Engineer: The target is the phosphohistidine phosphatase SixA from Pyrodictiaceae.

Target sequence: MALCMLIGVWLCQMFIFWREGVSMPALIVMRHGKAVSKDVAGSDEDRWLTEEGKKDVRLAAQCIPFRPAKVLSSPLRRARETATIVVEVLGLESYEVVEELKPGRFTLDALARLSPGDKTVVIAHAPDVNHVIAALIGGGSLEIPAGGFALVEYEKLEPGKGILKALIAPKLVGKIVEKR

Starting minibinder sequence: MTYQFLVRSDDALDRLQRAVSRAAEALRRDGGTARTRYSPLRGRGEDGDRRYLLEFSFSSPGPPSRETREALAEVEAVAAADHDHHHLHLHLQ

Predicted starting complex, target first:
């Protein structure tokens, strides 16, 4: 009995690893950090992260529970600056810019076409990030705060085929750290 | 085809990315592909700005349209106009 259970556990672990080779990939959808207003920057496309926004992104990036295989960013400056902080905090070499993450273009269909793969971080904009996650997990209403992220695991990038594992708010993370 | 740019100023990077986005959109309309990779480099320039290697990789299924040729020329013109950075071109022969 004990030997059969040990062999069964070993086979279950091998089967679990085999199943995990075809199991649910992990995806992070991150909203860029707080940025200056377009009045300050002169245009929406020029808006850069505030110092508060950079701090928030650093806090959230430390909560990412895996080493990303890929970091994808909107081409807008505030998203690129967010991606830079993520790659630096996690010791990554680079990120990619994709046009599908632009405001108004990021949908669940666009995400599916990107075929991001396991352990991918995508950095985009509200309200798109909220709508994509809500659709992926089967509906509802949620808000990813600036510099925060949703961690989802998914069978397919289709409505209702994802499971929300975490929603990270940098302001809450900061309060927890400061409670000591 | 891959263009490589060493960019030493945040403002120059932003101007270059805007040109790259326009070229990527034109390439998409041609039925092509475009990919842009940013590698932050260690150390800061003399102004304290971050430096990047920007790699713009693209393909077109046929001869590029006039729109795409003009957009790609603008990428090169923006890179050339920004004295804050050096750029490298990979010649794919």
């Amino acid at each position: 009995m004990a030997l059969c259970m040990l062999i069964g556990v070993w086979l279950c672990q091998m089967f679990i690893f085999w199943r995990e080779g075809v199991s649910m990939p992990a995806l992070i959808v991150m909203r860029h950090g707080k940025a200056v207003s377009k009045d300050v920057a002169g245009s929406d496309e020029d808006r850069w992260l505030t110092e508060e926004g950079k701090k928030d992104v650093r806090l959230a990036a430390q909560c990412i529970p895996f080493r990303p295989a890929k970091v994808l960013s909107s081409p807008l400056r505030r998203a690129r600056e967010t991606a830079t902080i993520v790659v630096e905090v996690l010791g990554l070499e680079s990120y990619e810019v994709v046009e599908e993450l632009k405001p108004g273009r990021f949908t669940l269909d666009a995400l599916a076409r990107l075929s991001p793969g396991d352990k991918t971080v995508v950095i985009a904009h509200a309200p798109d990030v909220n709508h994509v996650i809500a659709a992926l997990i089967g509906g509802g209403s949620l808000e990813i705060p600036a510099g925060g992220f949703a961690l989802v695991e998914y069978e397919k990038l289709e409505p209702g085929k994802g499971i929300l594992k975490a929603l990270i708010a940098p302001k809450l993370v900061g309060k927890i750290v400061e409670k000591r | 085809m891959t263009y490589q740019f060493l960019v030493r100023s945040d403002d120059a990077l932003d101007r270059l990315q805007r040109a790259v986005s326009r070229a990527a959109e034109a390439l998409r309309r041609d039925g092509g592909t475009a990919r842009t990779r940013y590698s932050p480099l260690r150390g800061r320039g003399e102004d304290g700005d971050r430096r990047y290697l920007l790699e713009f990789s693209f393909s077109s299924p046929g001869p590029p349209s006039r729109e795409t040729r003009e957009a790609l020329a603008e990428v090169e013109a923006v890179a050339a106009a920004d004295h804050d950075h050096h750029h490298l071109h990979l010649h794919l022969q």

Analyst: Every structure and binding outcome here comes from prediction rather than measurement.

Engineer: Is Ser39Ala in the binder a favourable change for binding the target?

Analyst: No, it is predicted to be unfavourable, so the starting design remains the current lead. Position 39 is in the binder's second strand, where serine and alanine both only graze the target's Glu93 and Ser94. Elsewhere, binder Tyr52 loses its hydrogen bond to target Thr84. That may contribute, but the contacts at position 39 don't explain the drop.

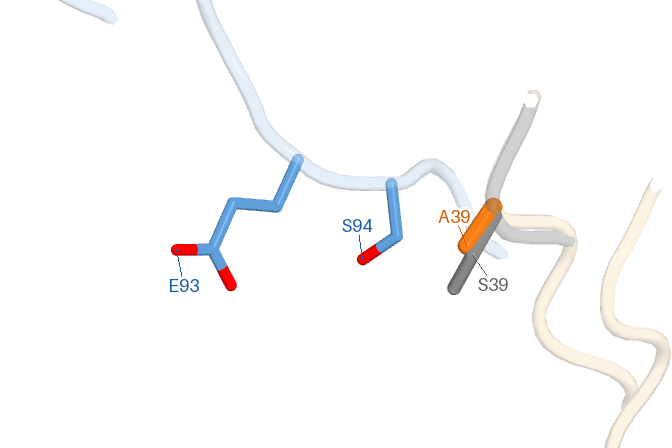
Ser39Ala beside target Glu93 and Ser94, with the old side chain in gray, the new one in orange and target residues in blue. Throughout, dashed lines are the polar contacts of just the one model drawn; the description keeps to bonds found in a majority of the models.

Engineer: Is binding impaired by Ala34Val?

Analyst: Not at all; predicted binding is enhanced, and this variant becomes the current lead. Neither residue at this second-strand position keeps a steady contact with the target. However, binder Thr36 now rests against target Val97, and binder Arg28 is no longer close to the like-charged target Arg105. Valine suits strands, so it may help indirectly by steadying this one.

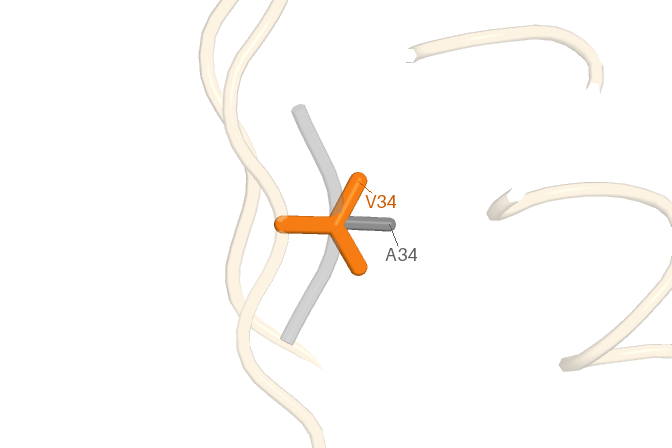
Ala34Val, with no target residue near enough to be drawn.

Engineer: With Val34 carried forward, does Arg18Ala improve binding?

Analyst: No, it makes predicted binding worse. Arg18, in the binder's first helix, forms salt bridges with the target's Glu45 and Asp46, while alanine makes no lasting contact. The likely cost is the loss of a long, positive side chain that can reach this acidic patch. Arg18 stays.

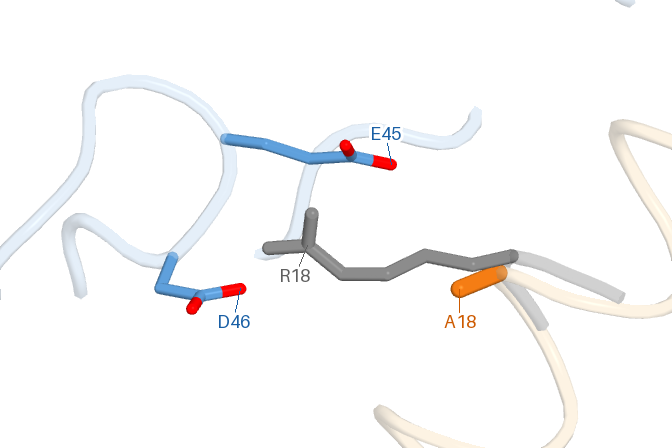
Arg18Ala with target Glu45 and Asp46.

Engineer: How does Thr36Phe change affinity for the target?

Analyst: It is expected to lower it sharply, so threonine is kept. Both residues lie against target Val97 and form a backbone hydrogen bond with it from the binder's second strand, so the contacts don't account for the loss. Possibly the compact, branched threonine fits where the strands meet, and an aromatic ring is too bulky.

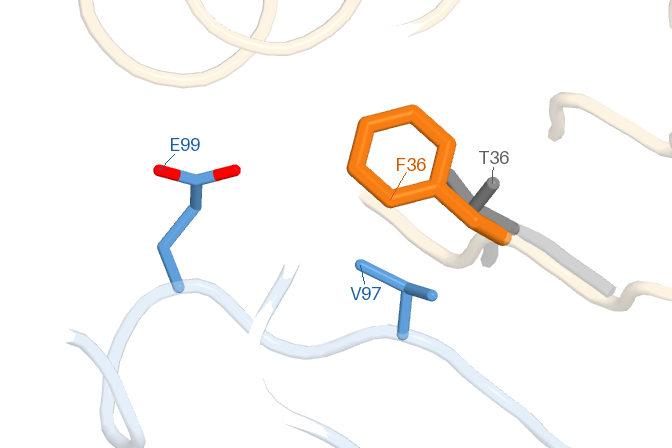
Thr36Phe with target Val97 and Glu99.

Engineer: Can you tell me whether Pro40Glu improves the binder's affinity?

Analyst: No, computed affinity drops steeply. Pro40, further along the binder's second strand, sits against Thr84 and Val87 on a target helix. Glutamate gives up that fit and only brushes target Thr84 and Glu93. A flexible, charged side chain is probably a poor substitute for a rigid, nonpolar ring on this surface. Proline stays.

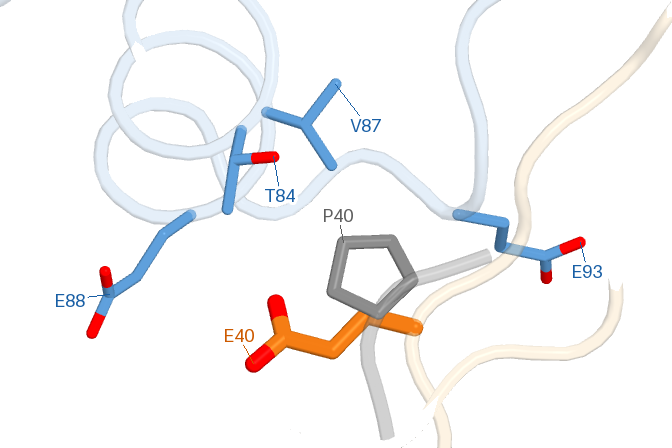
Pro40Glu with target Thr84, Val87, Glu88 and Glu93.

Engineer: What verdict would you give Tyr38Val?

Analyst: Favourable; modelled binding goes up, and Val38 joins Val34 in the current lead. The tyrosine, in the binder's second strand, touches target Arg80, Tyr95 and Val97. Valine keeps only the contact with Tyr95, including the backbone hydrogen bond. Meanwhile, binder Gln17 trades target Pro75 for Val97, and binder Arg18 settles against target Glu45. My inference is that a smaller, strand-friendly residue preserves the pairing while letting the binder's helix sit better.

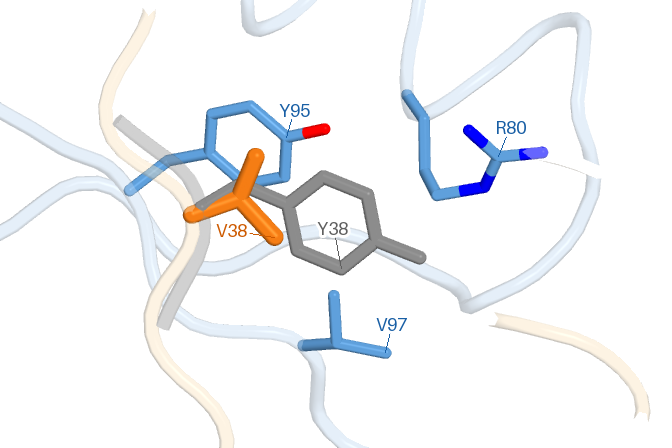
Tyr38Val with target Arg80, Tyr95 and Val97.

Engineer: On that background, is Asp11Glu a favourable change?

Analyst: It is predicted to be neutral, neither favourable nor harmful. From the binder's first helix, either acid forms a salt bridge with target Arg77. The pairing seems to tolerate glutamate's extra length without gaining from it, and the current lead keeps Asp11.

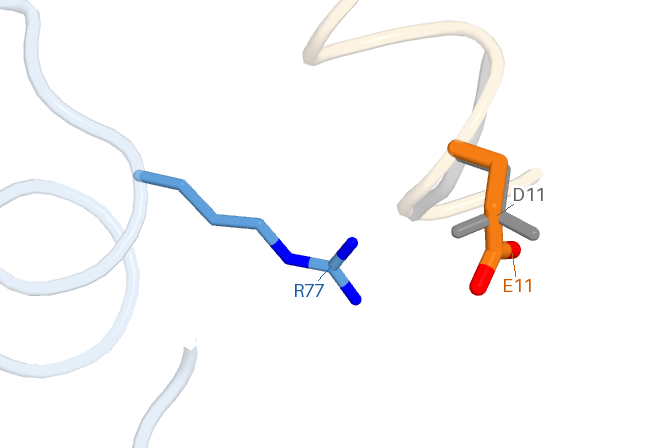
Asp11Glu with target Arg77.

Engineer: Is binding impaired by Arg28Glu?

Analyst: No, it's preserved in the prediction. Arg28, in the binder's first helix, hardly reaches target Glu100. Glutamate puts a negative charge near that same acid, which might be expected to repel it. The lack of a clear penalty suggests a peripheral position where water screens the charges. The mutation is not carried forward.

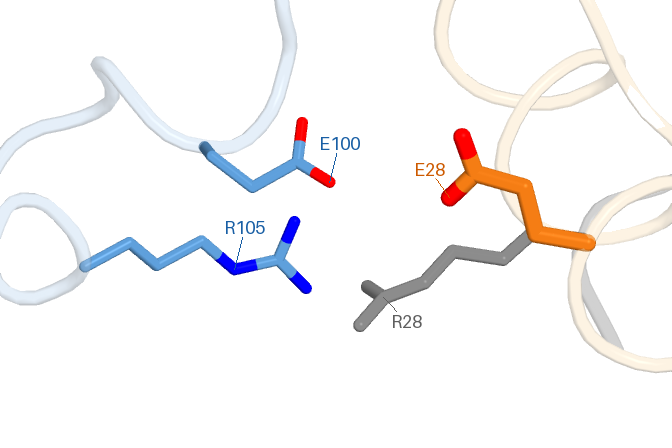
Arg28Glu with target Glu100 and Arg105.

Engineer: Does Ser21Pro improve binding to the target?

Analyst: No, it makes computed binding far worse, so serine stays. Ser21, in the binder's first helix, hydrogen-bonds to target Glu99. Proline touches that residue but loses the bond. Binder Gln17 also slips off target Val97, and binder Arg18 no longer nestles against target Glu45. Proline lacks the backbone NH that a helix uses, so distortion may compound the loss of the hydroxyl, though this variant can't separate the two effects.

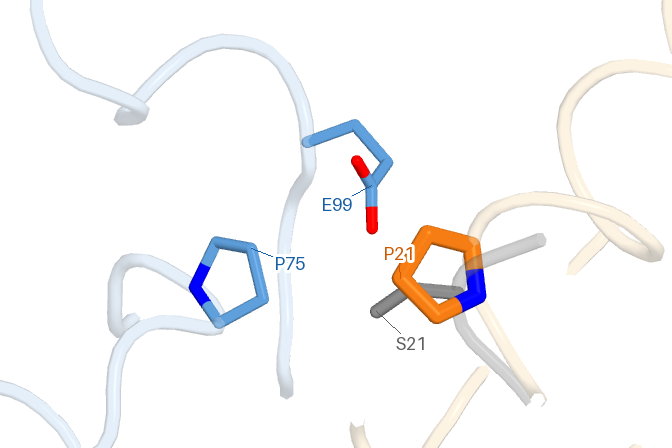
Ser21Pro with target Pro75 and Glu99.

Engineer: How does Arg37Gln change affinity?

Analyst: The prediction is that it probably leaves it unchanged. At this position in the binder's second strand, arginine and glutamine both lean on target Ser94. The arginine has no salt bridge with the target to lose, which may be why its charge is dispensable. The current lead stands.

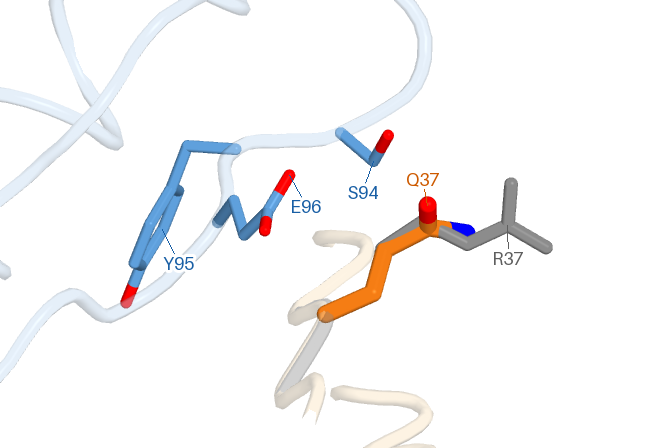
Arg37Gln with target Ser94, Tyr95 and Glu96.

Engineer: Would Gly43Phe improve this binder's affinity?

Analyst: No, predicted affinity is steady. Position 43 lies in a binder loop, and neither residue stays in touch with the target. A large hydrophobic ring presumably adds little when it has no partner surface to cover. Glycine is retained.

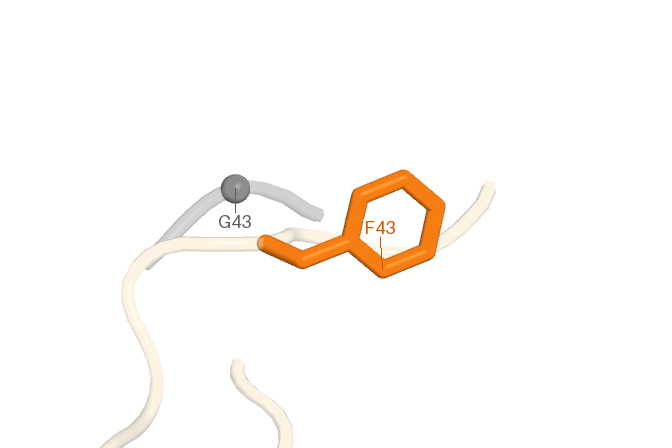
Gly43Phe, with no target residue close enough to appear.

Engineer: What is your verdict on Leu13Ile?

Analyst: Neutral; modelled binding is flat. Leu13, in the binder's first helix, makes only glancing contact with target Arg80 and Tyr95, and isoleucine just skims Arg80. Exchanging similar hydrophobic residues apparently matters little at so marginal a contact. Leucine remains.

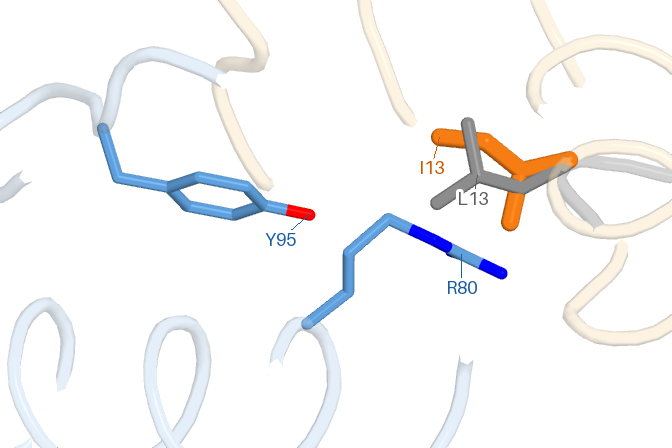
Leu13Ile with target Arg80 and Tyr95.

Engineer: Would you call Asp14Asn favourable for binding?

Analyst: It is computed to be neither favourable nor harmful. Asp14, in the binder's first helix, forms a salt bridge with target Arg80 but sits near the negative charge of target Asp46. Asparagine hydrogen-bonds to both and keeps the contact with target Arg77, while binder Arg18 loses its close fit against target Glu45. Giving up an attraction and a repulsion together may roughly cancel out. Asp14 is kept.

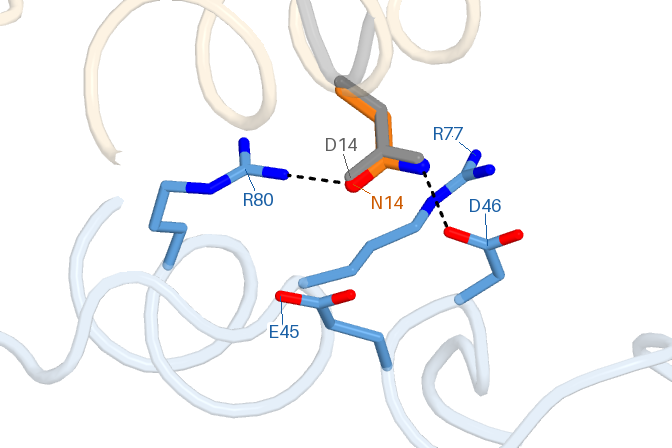
Asp14Asn with target Glu45, Asp46, Arg77 and Arg80.

Engineer: Does Arg28Trp impair binding?

Analyst: No, binding is expected to hold. Where the binder's arginine scarcely meets target Glu100, tryptophan lies against both Glu99 and Glu100. Binder Gln17 regains target Pro75, but binder Arg35 no longer presses against target Glu96. Since neither glutamate nor tryptophan shifts the outcome, position 28 seems to contribute little, even when it covers more of the target. The current lead is unchanged.

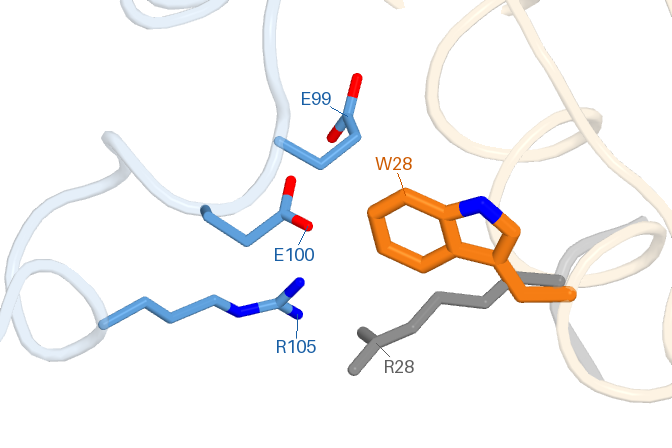
Arg28Trp with target Glu99, Glu100 and Arg105.

Engineer: Does Asp14Trp improve binding?

Analyst: No, predicted binding gets worse, and the mutation is dropped. Tryptophan spreads over target Glu45, Asp46, Leu76, Arg77 and Arg80 and hydrogen-bonds to Asp46, but the salt bridge to Arg80 is gone. Binder Arg28 gains contact with target Glu99, while binder Arg18 and Arg35 lose their snug fit against target Glu45 and Glu96, respectively. Asparagine also gives up the salt bridge and does no harm, so the likelier problem is a bulky ring amid these charged residues.

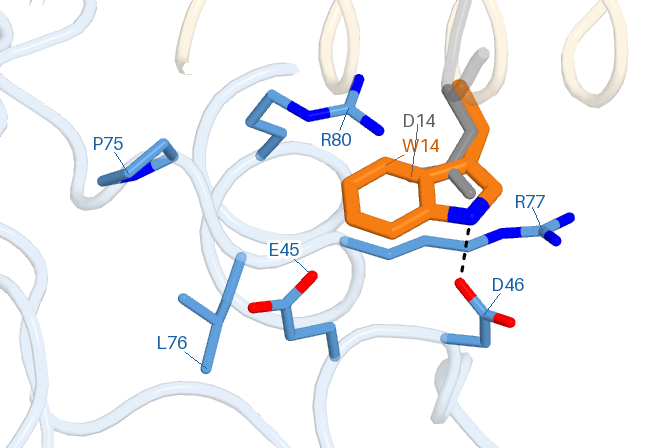
Asp14Trp with target Glu45, Asp46, Pro75, Leu76, Arg77 and Arg80.

Engineer: How does Glu25Met change affinity for the target?

Analyst: It is expected to leave it about the same, so glutamate stays. Glu25, in the binder's first helix, forms a salt bridge with target Arg105 while lying close to the like-charged target Glu99. Methionine only lightly touches either. As with Asp14Asn, relieving a repulsion may offset the lost attraction.

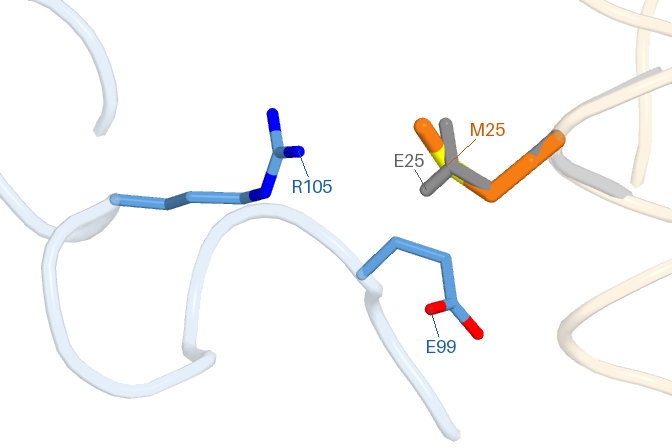
Glu25Met with target Glu99 and Arg105.

Engineer: Which design is best overall?

Analyst: The Ala34Val/Tyr38Val variant. It is predicted to bind far better than the starting design, and its interface is modelled with confidence.

Final sequence: MTYQFLVRSDDALDRLQRAVSRAAEALRRDGGTVRTRVSPLRGRGEDGDRRYLLEFSFSSPGPPSRETREALAEVEAVAAADHDHHHLHLHLQ

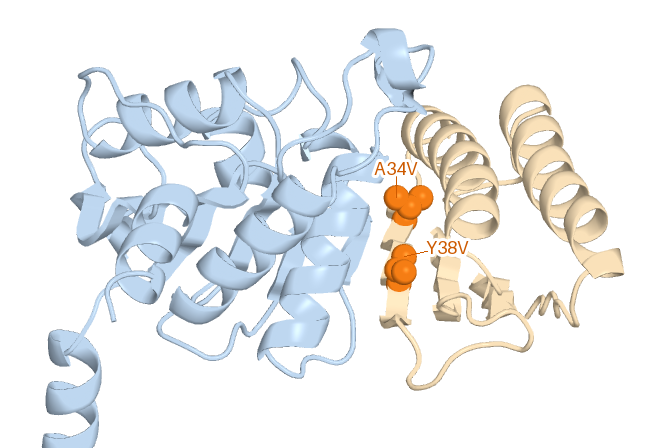
The whole final complex, with the target in pale blue, the binder in pale orange and the Ala34Val/Tyr38Val side chains as orange spheres.

Engineer: So what does this target want from a binder?

Analyst: The predictions favour a binder strand that pairs with the target's own, through backbone hydrogen bonds from binder positions 36 and 38 to target Val97 and Tyr95. Compact, beta-branched side chains suit this strand: threonine at 36, valine at 38, and valine at 34 even without direct contact. Serine is preferred to alanine at 39, and proline at 40 fits against target Thr84 and Val87. Binder Arg35 and Arg50 add salt bridges to target Glu96 and Glu88, though no variant tests them.

On the binder's helix, they favour a long, positive side chain at 18 for target Glu45 and Asp46, and serine at 21 for target Glu99. Either acid serves at 11 opposite target Arg77, and a small polar residue, aspartate or asparagine, suits the mixed charges around 14. Binder positions 13, 25, 28, 37 and 43 tolerate the mutations tried, without gain.

The changes to avoid are bulky aromatics at binder positions 14 and 36, proline at 21, glutamate at 40 and trimming Arg18 to alanine. Touching more of the target is no guarantee of better predicted binding: tryptophan at 14 touches more and fares worse, while valine at 38 touches less and fares better.